Interviewer: One lysine stands out on our target, the addiction module toxin RelE: it pairs with two acidic side chains of the starting nanobody at once.

The target is: MRVIAKKTLRQFWERFPDAEDALKSWHAETEAAAWQTPAEVKAQFHSASIVKDSRVVFNICGNKYRLVVKISYKNGIVLIRFVGTHKEYDAVDVEVV

The nanobody, numbered sequentially along its chain, is: QVQLQESGGGLVQAGGSLRLSCAASGSISGFDLMGWYRQAPGKEREFVAAILPSGGTDYRDSVKGRFTISRDNAKNTVYLQMNSLKPEDTAVYYCAAAREKDGGLRFYWGQGTQVTVSS

A model of the two together, with the target as the first chain:
């Protein structure tokens, strides 16, 4: 998959350094992946939540951080929409972010 | 309902440069992604470059350092500056735009512009 934009992840771990290794690992696994369905995402990341066909919520560093993406499976694109603490995520409407 | 029109393709010798333009029929600030894809004969369409509303960019590895994507929101236009062109860059280049529609990420495509790089 093509992840856009990695800079958003870097900006986050500059504020929250304990997220760096987990986000780098997530990025590497996602770039290497060829997901064609939401089920394939869930199979690789069991704790992921499928919100809509296009949106997925990942848990980073267990329950500390949330990463929200939009996915085009046909075009192999993963757009980063939100990365934040669990508390910041609780204030977000994940269906529109 | 979104129309994309590419221009600036043509024939160029290896090592040369071209600048592609993509004019959108509406505001480009409303898209989650604008970008360029290409398709060579007998191959599948492949990603070239993308630009986000934030200004973040991404490139196919084979074009990094040679191609630059940019945008002009006032003109609703996206550009691809292609430098140090190689014969393997020969393809039809398509402008792409993506935004959420009906709960999914919808892609819109231009008609394409031919780029031919001769050795």
């Amino acid at each position: 998959m093509r992840v856009i934009a990695k800079k958003t992840l870097r900006q986050f771990w500059e504020r929250f350094p304990d997220a760096e290794d987990a986000l780098k690992s997530w990025h590497a696994e996602t770039e290497a992946a060829a997901w064609q369905t939401p089920a394939e995402v869930k199979a690789q990341f069991h704790s992921a939540s499928i919100v809509k066909d296009s949106r997925v919520v990942f848990n980073i560093c267990g329950n500390k951080y949330r990463l929200v993406v939009k996915i085009s499976y046909k075009n192999g694109i993963v757009l980063i929409r939100f990365v934040g603490t669990h508390k910041e995520y609780d204030a977000v409407d994940v269906e529109v972010v | 309902q979104v129309q994309l029109q590419e221009s600036g393709g043509g024939l160029v010798q290896a090592g040369g440069s071209l600048r592609l333009s993509c004019a959108a029929s509406g505001s480009i600030s409303g898209f989650d992604l604008m970008g360029w894809y290409r398709q060579a004969p007998g191959k599948e369409r492949e990603f070239v470059a993308a630009i986000l509303p934030s200004g973040g960019t991404d490139y196919r590895d084979s074009v990094k350092g040679r191609f630059t994507i940019s945008r002009d929101n006032a003109k609703n236009t996206v550009y691809l500056q292609m430098n140090s062109l190689k014969p393997e860059d020969t393809a039809v280049y398509y402008c792409a735009a993506a935004r959420e529609k009906d709960g999914g990420l919808r892609f819109y495509w231009g008609q394409g512009t031919q780029v031919t790089v001769s050795s």

What surrounds that lysine?

Designer: RelE's Lys70 belongs to a basic patch with Lys52, Arg55 and Arg81, beside the hydrophobic strand residues Ile4, Ile77 and Leu79. All structures and binding outcomes here are computed, not measured.

Interviewer: The first step is Asp58→Tyr with Phe107→Thr. The binder's Asp58 pairs with RelE's Arg2 and touches Ile4; Phe107 rests on RelE's Ser72 and Asn75. Good or bad for binding?

Designer: Predicted to be very bad. No reliable complex emerges, perhaps because a charge pair and aromatic packing disappear together.

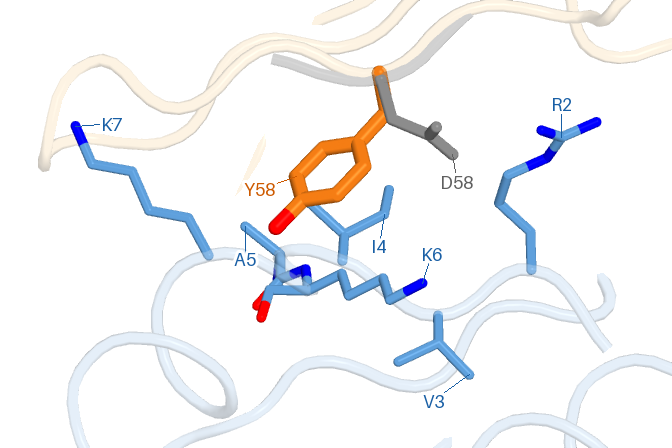
Asp58→Tyr overlaid on the parent's pose near Arg2 and Ile4, with the old side chain gray, the new orange and target residues blue. Here and below, any dashes link polar atoms that lie close in one sampled model; the text counts only contacts that most of the models share.

Interviewer: Take Asp32→Tyr, Leu52→His, Glu100→Tyr and Leu105→Gly. Both acids engage the basic patch; Leu52 touches RelE's Ile4 and Ala5, and Leu105 its Ile71, Ser72 and Leu79. The predicted consequence?

Designer: Decline, a steep one. The binder's placement becomes uncertain, plausibly from losing both salt bridges and hydrophobic cover.

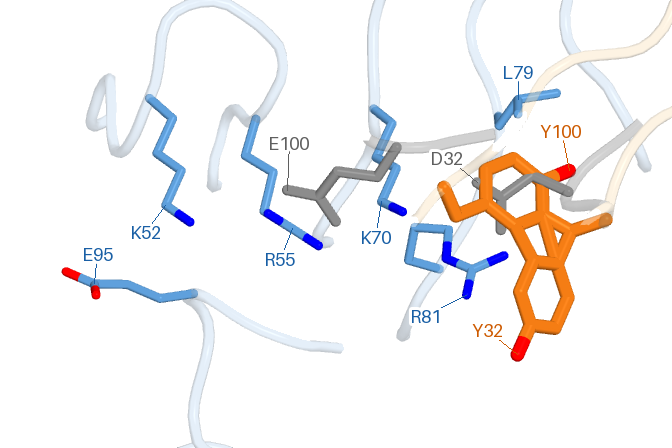
Glu100→Tyr and Asp32→Tyr overlaid near RelE's Arg55, Lys70 and Arg81.

Interviewer: Asp32→Trp, Glu100→Tyr, Gly103→Glu and Phe107→His replace those acids, the phenylalanine and a glycine grazing RelE's Lys52, Asp53 and Ser54. Is predicted affinity enhanced?

Designer: No, greatly diminished, with no dependable binding mode. Aromatics probably cannot replace carboxylates against so much positive charge, though all four mutations are suspects.

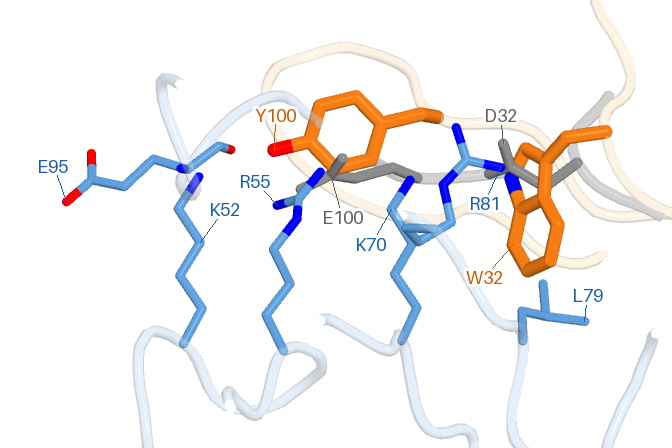
Glu100→Tyr and Asp32→Trp overlaid near RelE's Lys70 and Arg81.

Interviewer: Leu52→Phe, Gly103→Leu, Gly104→His and Phe107→Asn alter the contacts with RelE's Ile4 and Asn75, plus two glycines skimming its Ser54. Good or bad?

Designer: Very bad, computationally. The model cannot place the binder reliably, which suggests that keeping the acids is not enough.

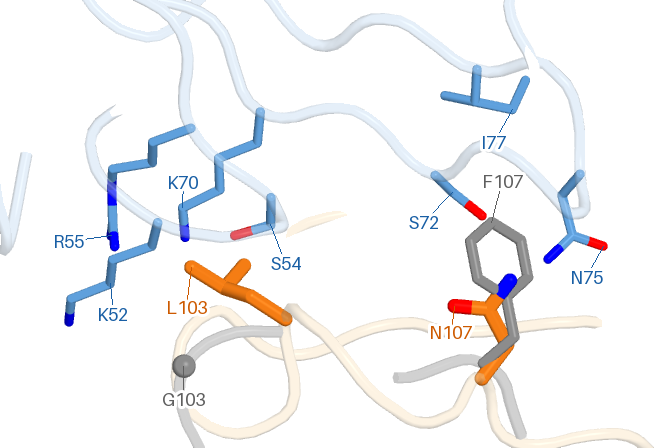
Phe107→Asn and Gly103→Leu overlaid near RelE's Ser54, Ser72 and Asn75.

Interviewer: Asp32→Glu, Leu52→Met, Gly103→Tyr and Gly104→Arg change the acid facing RelE's Lys70 and Arg81, the leucine on its Ile4, and those same glycines. A verdict on the prediction?

Designer: Improvement, so this becomes the parent sequence. Glu32 keeps both salt bridges and now lies against Lys70, while Leu33 joins Met52 on Ile4. In CDR3, Tyr103 leans on RelE's Lys52 and makes backbone hydrogen bonds with its Ser54, and Arg104 pairs with its Asp53. Gripping that target loop probably helps, although no mutation is isolated.

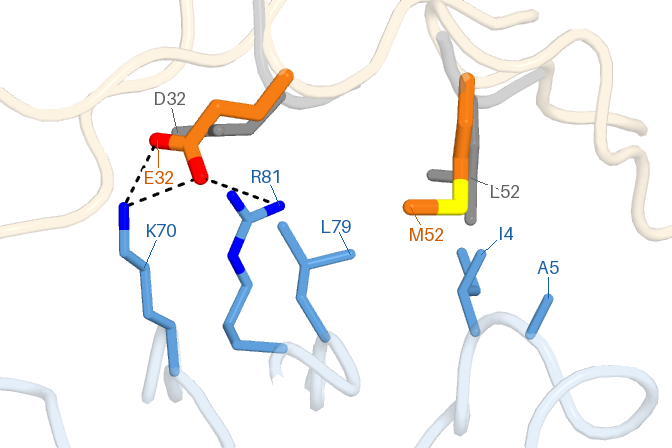
Asp32→Glu and Leu52→Met near RelE's Ile4, Lys70 and Arg81.

Interviewer: Consider Leu33→Tyr and Tyr103→Arg. Leu33 covers RelE's Ile4 and Leu79, and Tyr103 holds that loop. Is affinity enhanced over the parent sequence?

Designer: No, it is predicted to fall sharply, leaving no trustworthy complex. RelE's Lys52 may repel arginine, and tyrosine may crowd the hydrophobic patch.

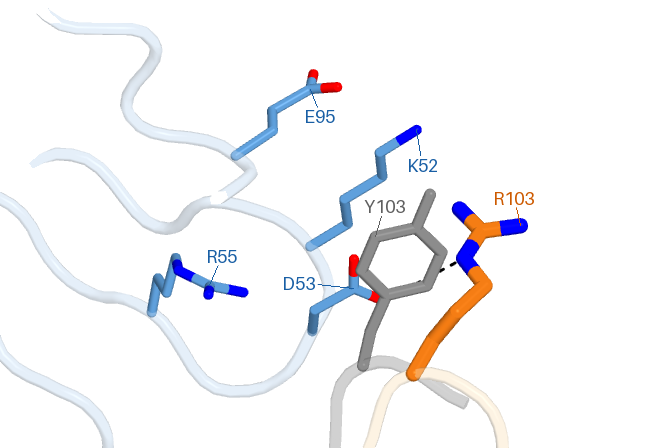
Tyr103→Arg near RelE's Lys52, Asp53 and Arg55.

Interviewer: Tyr103→Met and Phe107→Ser swap the ring on RelE's Lys52 and the ring on its Ser72, Asn75 and Ile77. Good or bad?

Designer: Very bad in the model, which finds no convincing arrangement. Losing two broad packing surfaces is a likely cause.

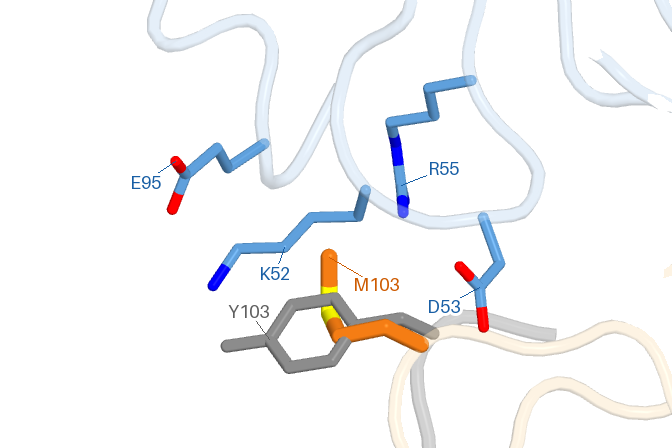
Tyr103→Met near RelE's Lys52 and Asp53.

Interviewer: This step combines Glu32→Asn, Tyr103→Asp, Leu105→Thr and Phe107→Asn, at positions touching RelE's Lys70, Lys52, Leu79 and Ile77 respectively. The predicted effect, briefly?

Designer: A large decline, and the binding mode is unresolved. Small polar groups presumably cover hydrophobic surfaces poorly, and asparagine cannot form salt bridges.

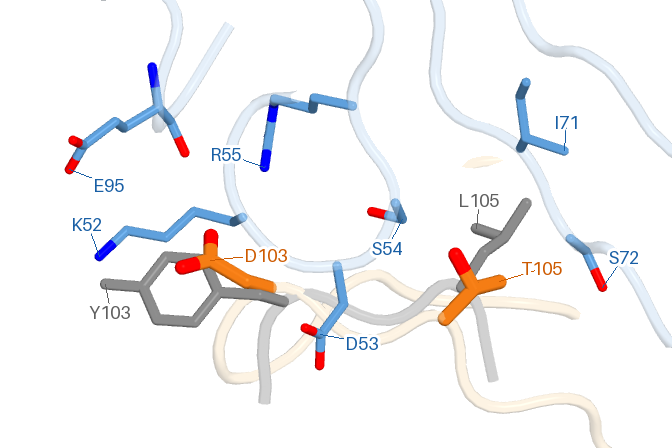
Leu105→Thr and Tyr103→Asp overlaid near RelE's Lys52 and Ser72.

Interviewer: Now Leu33→Met, Glu100→Gln, Arg104→Lys and Leu105→Phe. Both leucines touch RelE's Leu79; Glu100 pairs with its Arg55 and Lys70, and Arg104 with its Asp53. Is modelled affinity enhanced?

Designer: No, much diminished. Phe105 touches more of the target and Gln100 hydrogen-bonds to Lys70, but the salt bridges from 100 and 104 vanish, and Tyr103 releases the loop. The added packing apparently cannot compensate.

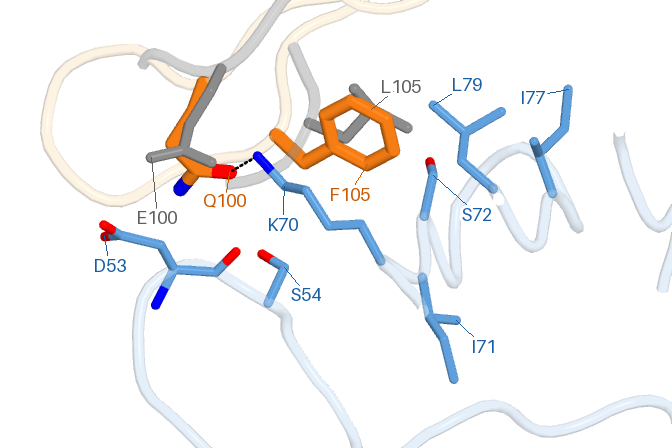
Leu105→Phe and Glu100→Gln near RelE's Asp53, Lys70 and Leu79.

Interviewer: In CDR2, take Pro53→Ser and Asp58→Ser. The proline has no lasting contact; the aspartate meets RelE's Arg2 and Ile4. Good or bad?

Designer: Good, by prediction, and both carry forward. Ser58 still touches Ile4 and Ser53 stays off the target. The Arg2 salt bridge seems dispensable, but the contacts don't explain the gain.

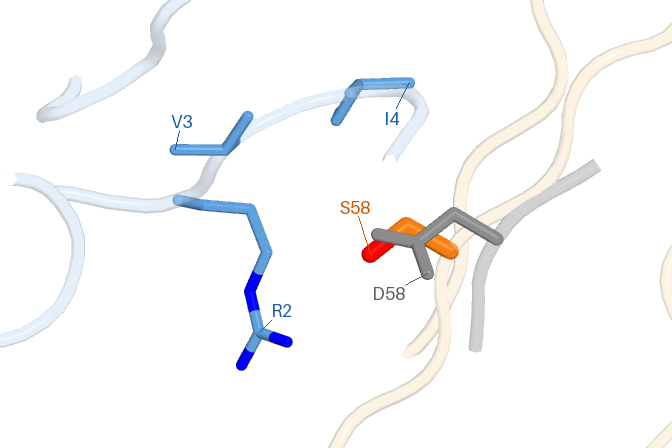
Asp58→Ser near RelE's Arg2, Val3 and Ile4.

Interviewer: Glu32→Val, Glu100→Pro, Leu105→Tyr and Phe107→Asn replace both acids on RelE's Lys70 and both hydrophobic groups on its Ser72. Your word for the predicted effect?

Designer: Decline, and a severe one, without a credible complex. The basic patch probably loses its partners, and proline may distort CDR3.

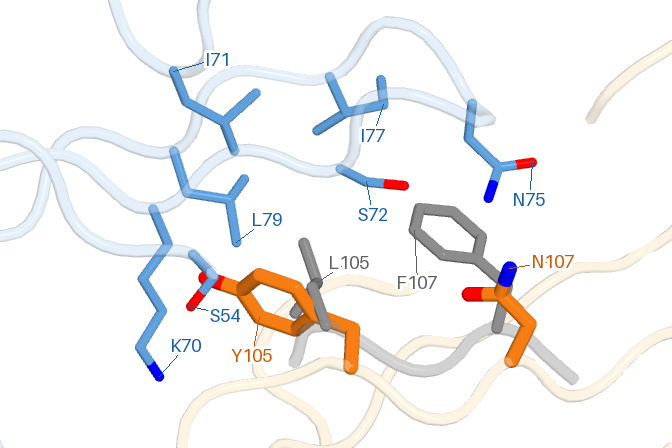
Leu105→Tyr and Phe107→Asn overlaid near RelE's Ser72, Ile77 and Leu79.

Interviewer: What about Glu32→Phe, Met52→Glu, Ser58→Asp and Tyr59→Asn? Glu32 bridges RelE's Lys70 and Arg81, Met52 and Ser58 touch its Ile4, and Tyr59 makes a backbone hydrogen bond with its Arg2. Enhanced affinity?

Designer: No, expected affinity drops heavily, and placement is uncertain. Removing an acid from the basic patch while putting one beside Ile4 plausibly mismatches both surfaces.

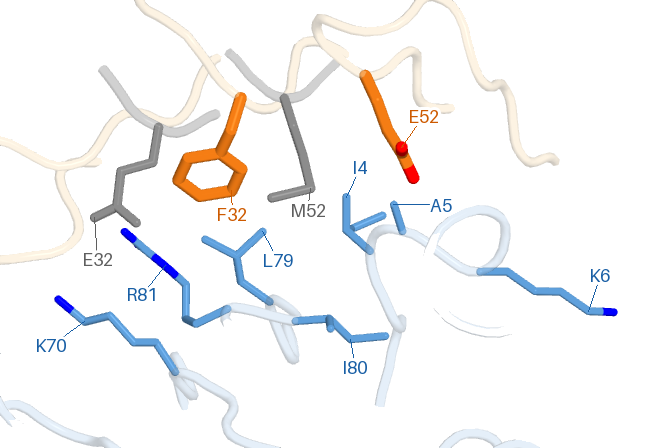
Met52→Glu and Glu32→Phe near RelE's Ile4, Lys70 and Arg81.

Interviewer: Tyr103→Gln and Leu105→Trp change the tyrosine on RelE's loop and the leucine on its Ser72 and Leu79. Good or bad?

Designer: Very bad, the model says. Trp105 adds contacts with RelE's Lys70 and Ile71, but Gln103 only brushes the loop, Arg104 loses Asp53, and Leu33 trades Leu79 for Ile77. As with phenylalanine at 105, extra bulk accompanies a lost loop grip, though it may not be the cause.

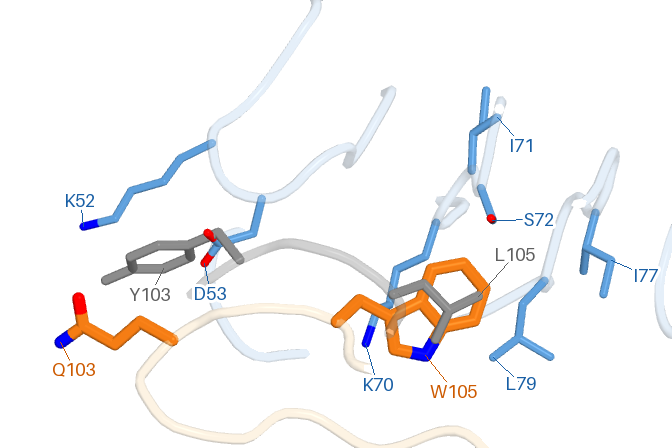
Leu105→Trp and Tyr103→Gln near RelE's Lys52, Lys70 and Leu79.

Interviewer: Next are Leu33→Phe and Met52→Leu. Both old residues touch RelE's Ile4, and Leu33 also its Leu79. The computed consequence?

Designer: Decline, though not a drastic one. Those contacts persist and Phe33 adds RelE's Ile77, so they offer no clear explanation.

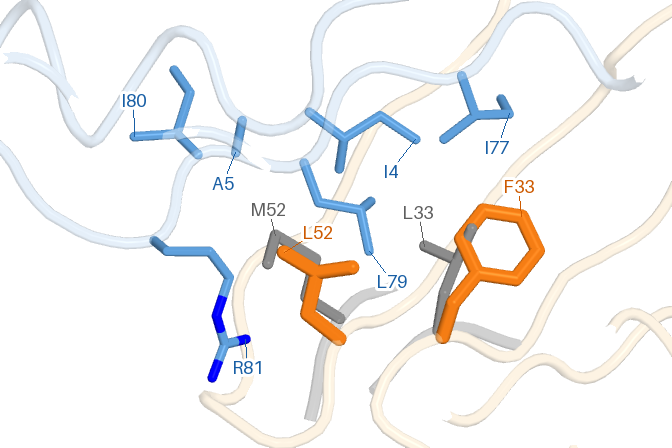
Leu33→Phe and Met52→Leu near RelE's Ile4, Ile77 and Leu79.

Interviewer: Leu33→Val, Tyr59→Trp, Glu100→Tyr and Tyr103→Leu affect partners of RelE's Leu79, Arg2, Arg55 and Lys52 respectively. Does predicted affinity exceed that of the parent sequence?

Designer: No, it is far lower, with no reliable geometry. Losing the charge at 100 and the ring at 103 could both contribute.

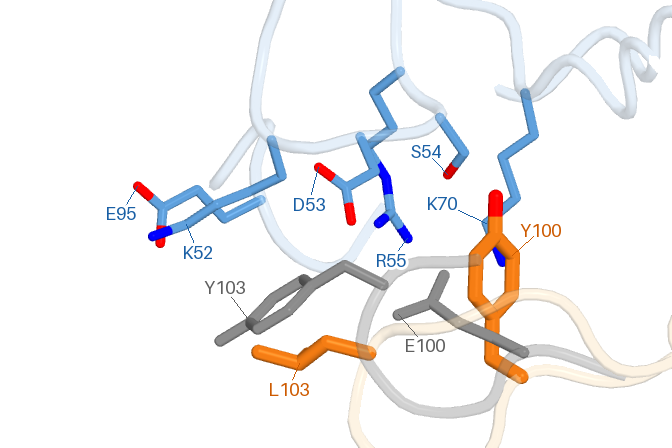
Glu100→Tyr and Tyr103→Leu overlaid near RelE's Lys52, Arg55 and Lys70.

Interviewer: This step pairs Met52→Leu, on RelE's Ile4, with Phe107→Leu, on its Ser72, Asn75 and Ile77. Good or bad?

Designer: Very bad for predicted binding. Leu52 keeps Ile4, while Leu107 holds Asn75 and Ile77 but loses Ser72. Met52→Leu fares less badly alongside Leu33→Phe, which hints that the ring at 107 matters.

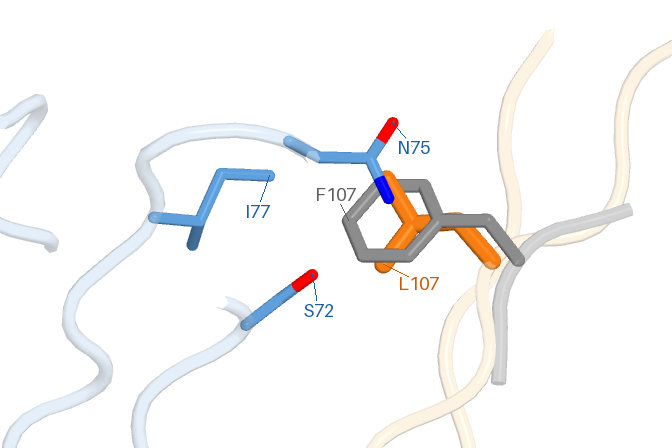
Phe107→Leu near RelE's Ser72, Asn75 and Ile77.

Interviewer: Consider Ile28→Thr in CDR1 and Ser54→Gly in CDR2. Neither binder residue consistently touches RelE. A verdict on the prediction?

Designer: Improvement, and both mutations enter the parent sequence. The new residues make no lasting contact either, so any reason, such as more relaxed binder loops, is conjecture.

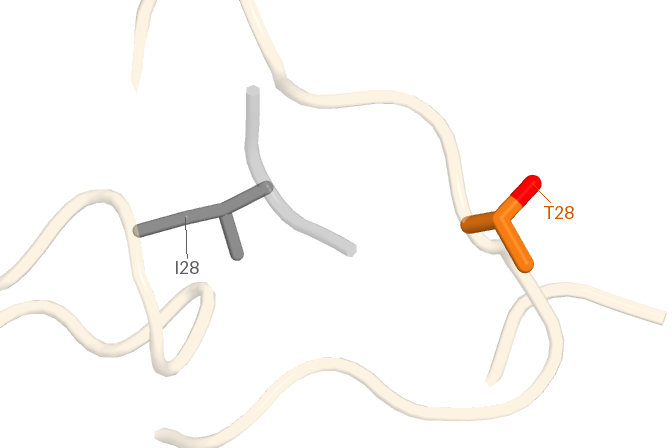
Ile28→Thr, with the old binder overlaid on the new pose and no target residue close enough to draw.

Interviewer: Tyr103→Phe and Phe107→Ser alter the residue on RelE's Lys52 and Ser54 and the one on its Asn75 and Ile77. Is affinity enhanced?

Designer: No, it is predicted to be greatly diminished, with no settled binding mode. Losing a ring at 107 seems a likelier cause than losing a hydroxyl at 103, but the two aren't separated.

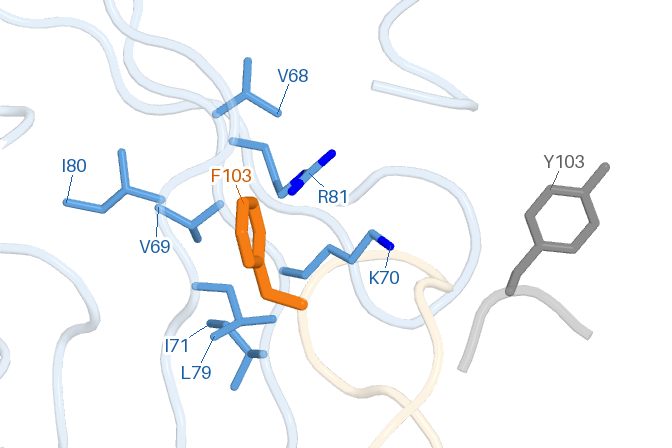
Tyr103→Phe overlaid on the parent's pose, with RelE's Lys70, Leu79 and Arg81.

Interviewer: Which design comes out best overall?

Designer: The one carrying Ile28→Thr, Asp32→Glu, Leu52→Met, Pro53→Ser, Ser54→Gly, Asp58→Ser, Gly103→Tyr and Gly104→Arg. Its interface is confidently modelled, and its predicted binding is far better than the starting nanobody's.

Its sequence is: QVQLQESGGGLVQAGGSLRLSCAASGSTSGFELMGWYRQAPGKEREFVAAIMSGGGTSYRDSVKGRFTISRDNAKNTVYLQMNSLKPEDTAVYYCAAAREKDYRLRFYWGQGTQVTVSS

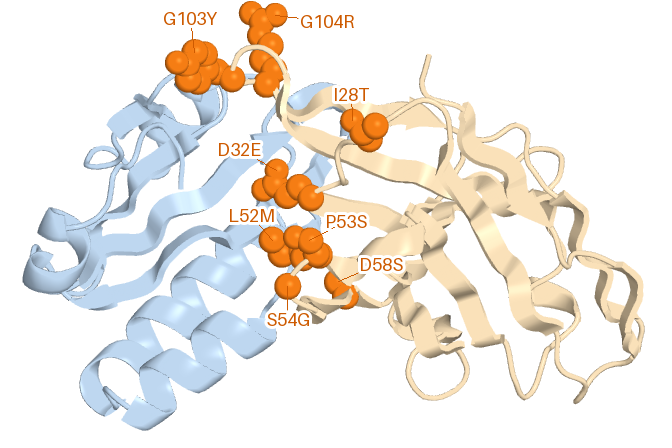
The final complex, with RelE pale blue, the binder pale orange and side chains that differ from the start as orange spheres.

Interviewer: So what does this target want from a binder?

Designer: The predictions favor acids against the basic patch: Glu32 for RelE's Lys70 and Arg81, and Glu100 for its Arg55 and Lys70. The target's loop suits Tyr103 on Lys52 and Ser54, with Arg104 opposite Asp53. RelE's Ile4, Ile77 and Leu79 take hydrophobic cover from Leu33, framework Phe47, Met52, Leu105 and Phe107. A small serine suffices at binder position 58, beside Tyr59's backbone hydrogen bond.

They disfavor removing the acids at 32 and 100, putting polar groups on the hydrophobic patch, and gaining bulk at the expense of the loop contacts. Every variant replacing Phe107 fares much worse. Since the mutations always come in groups, each of these single-position preferences remains an inference.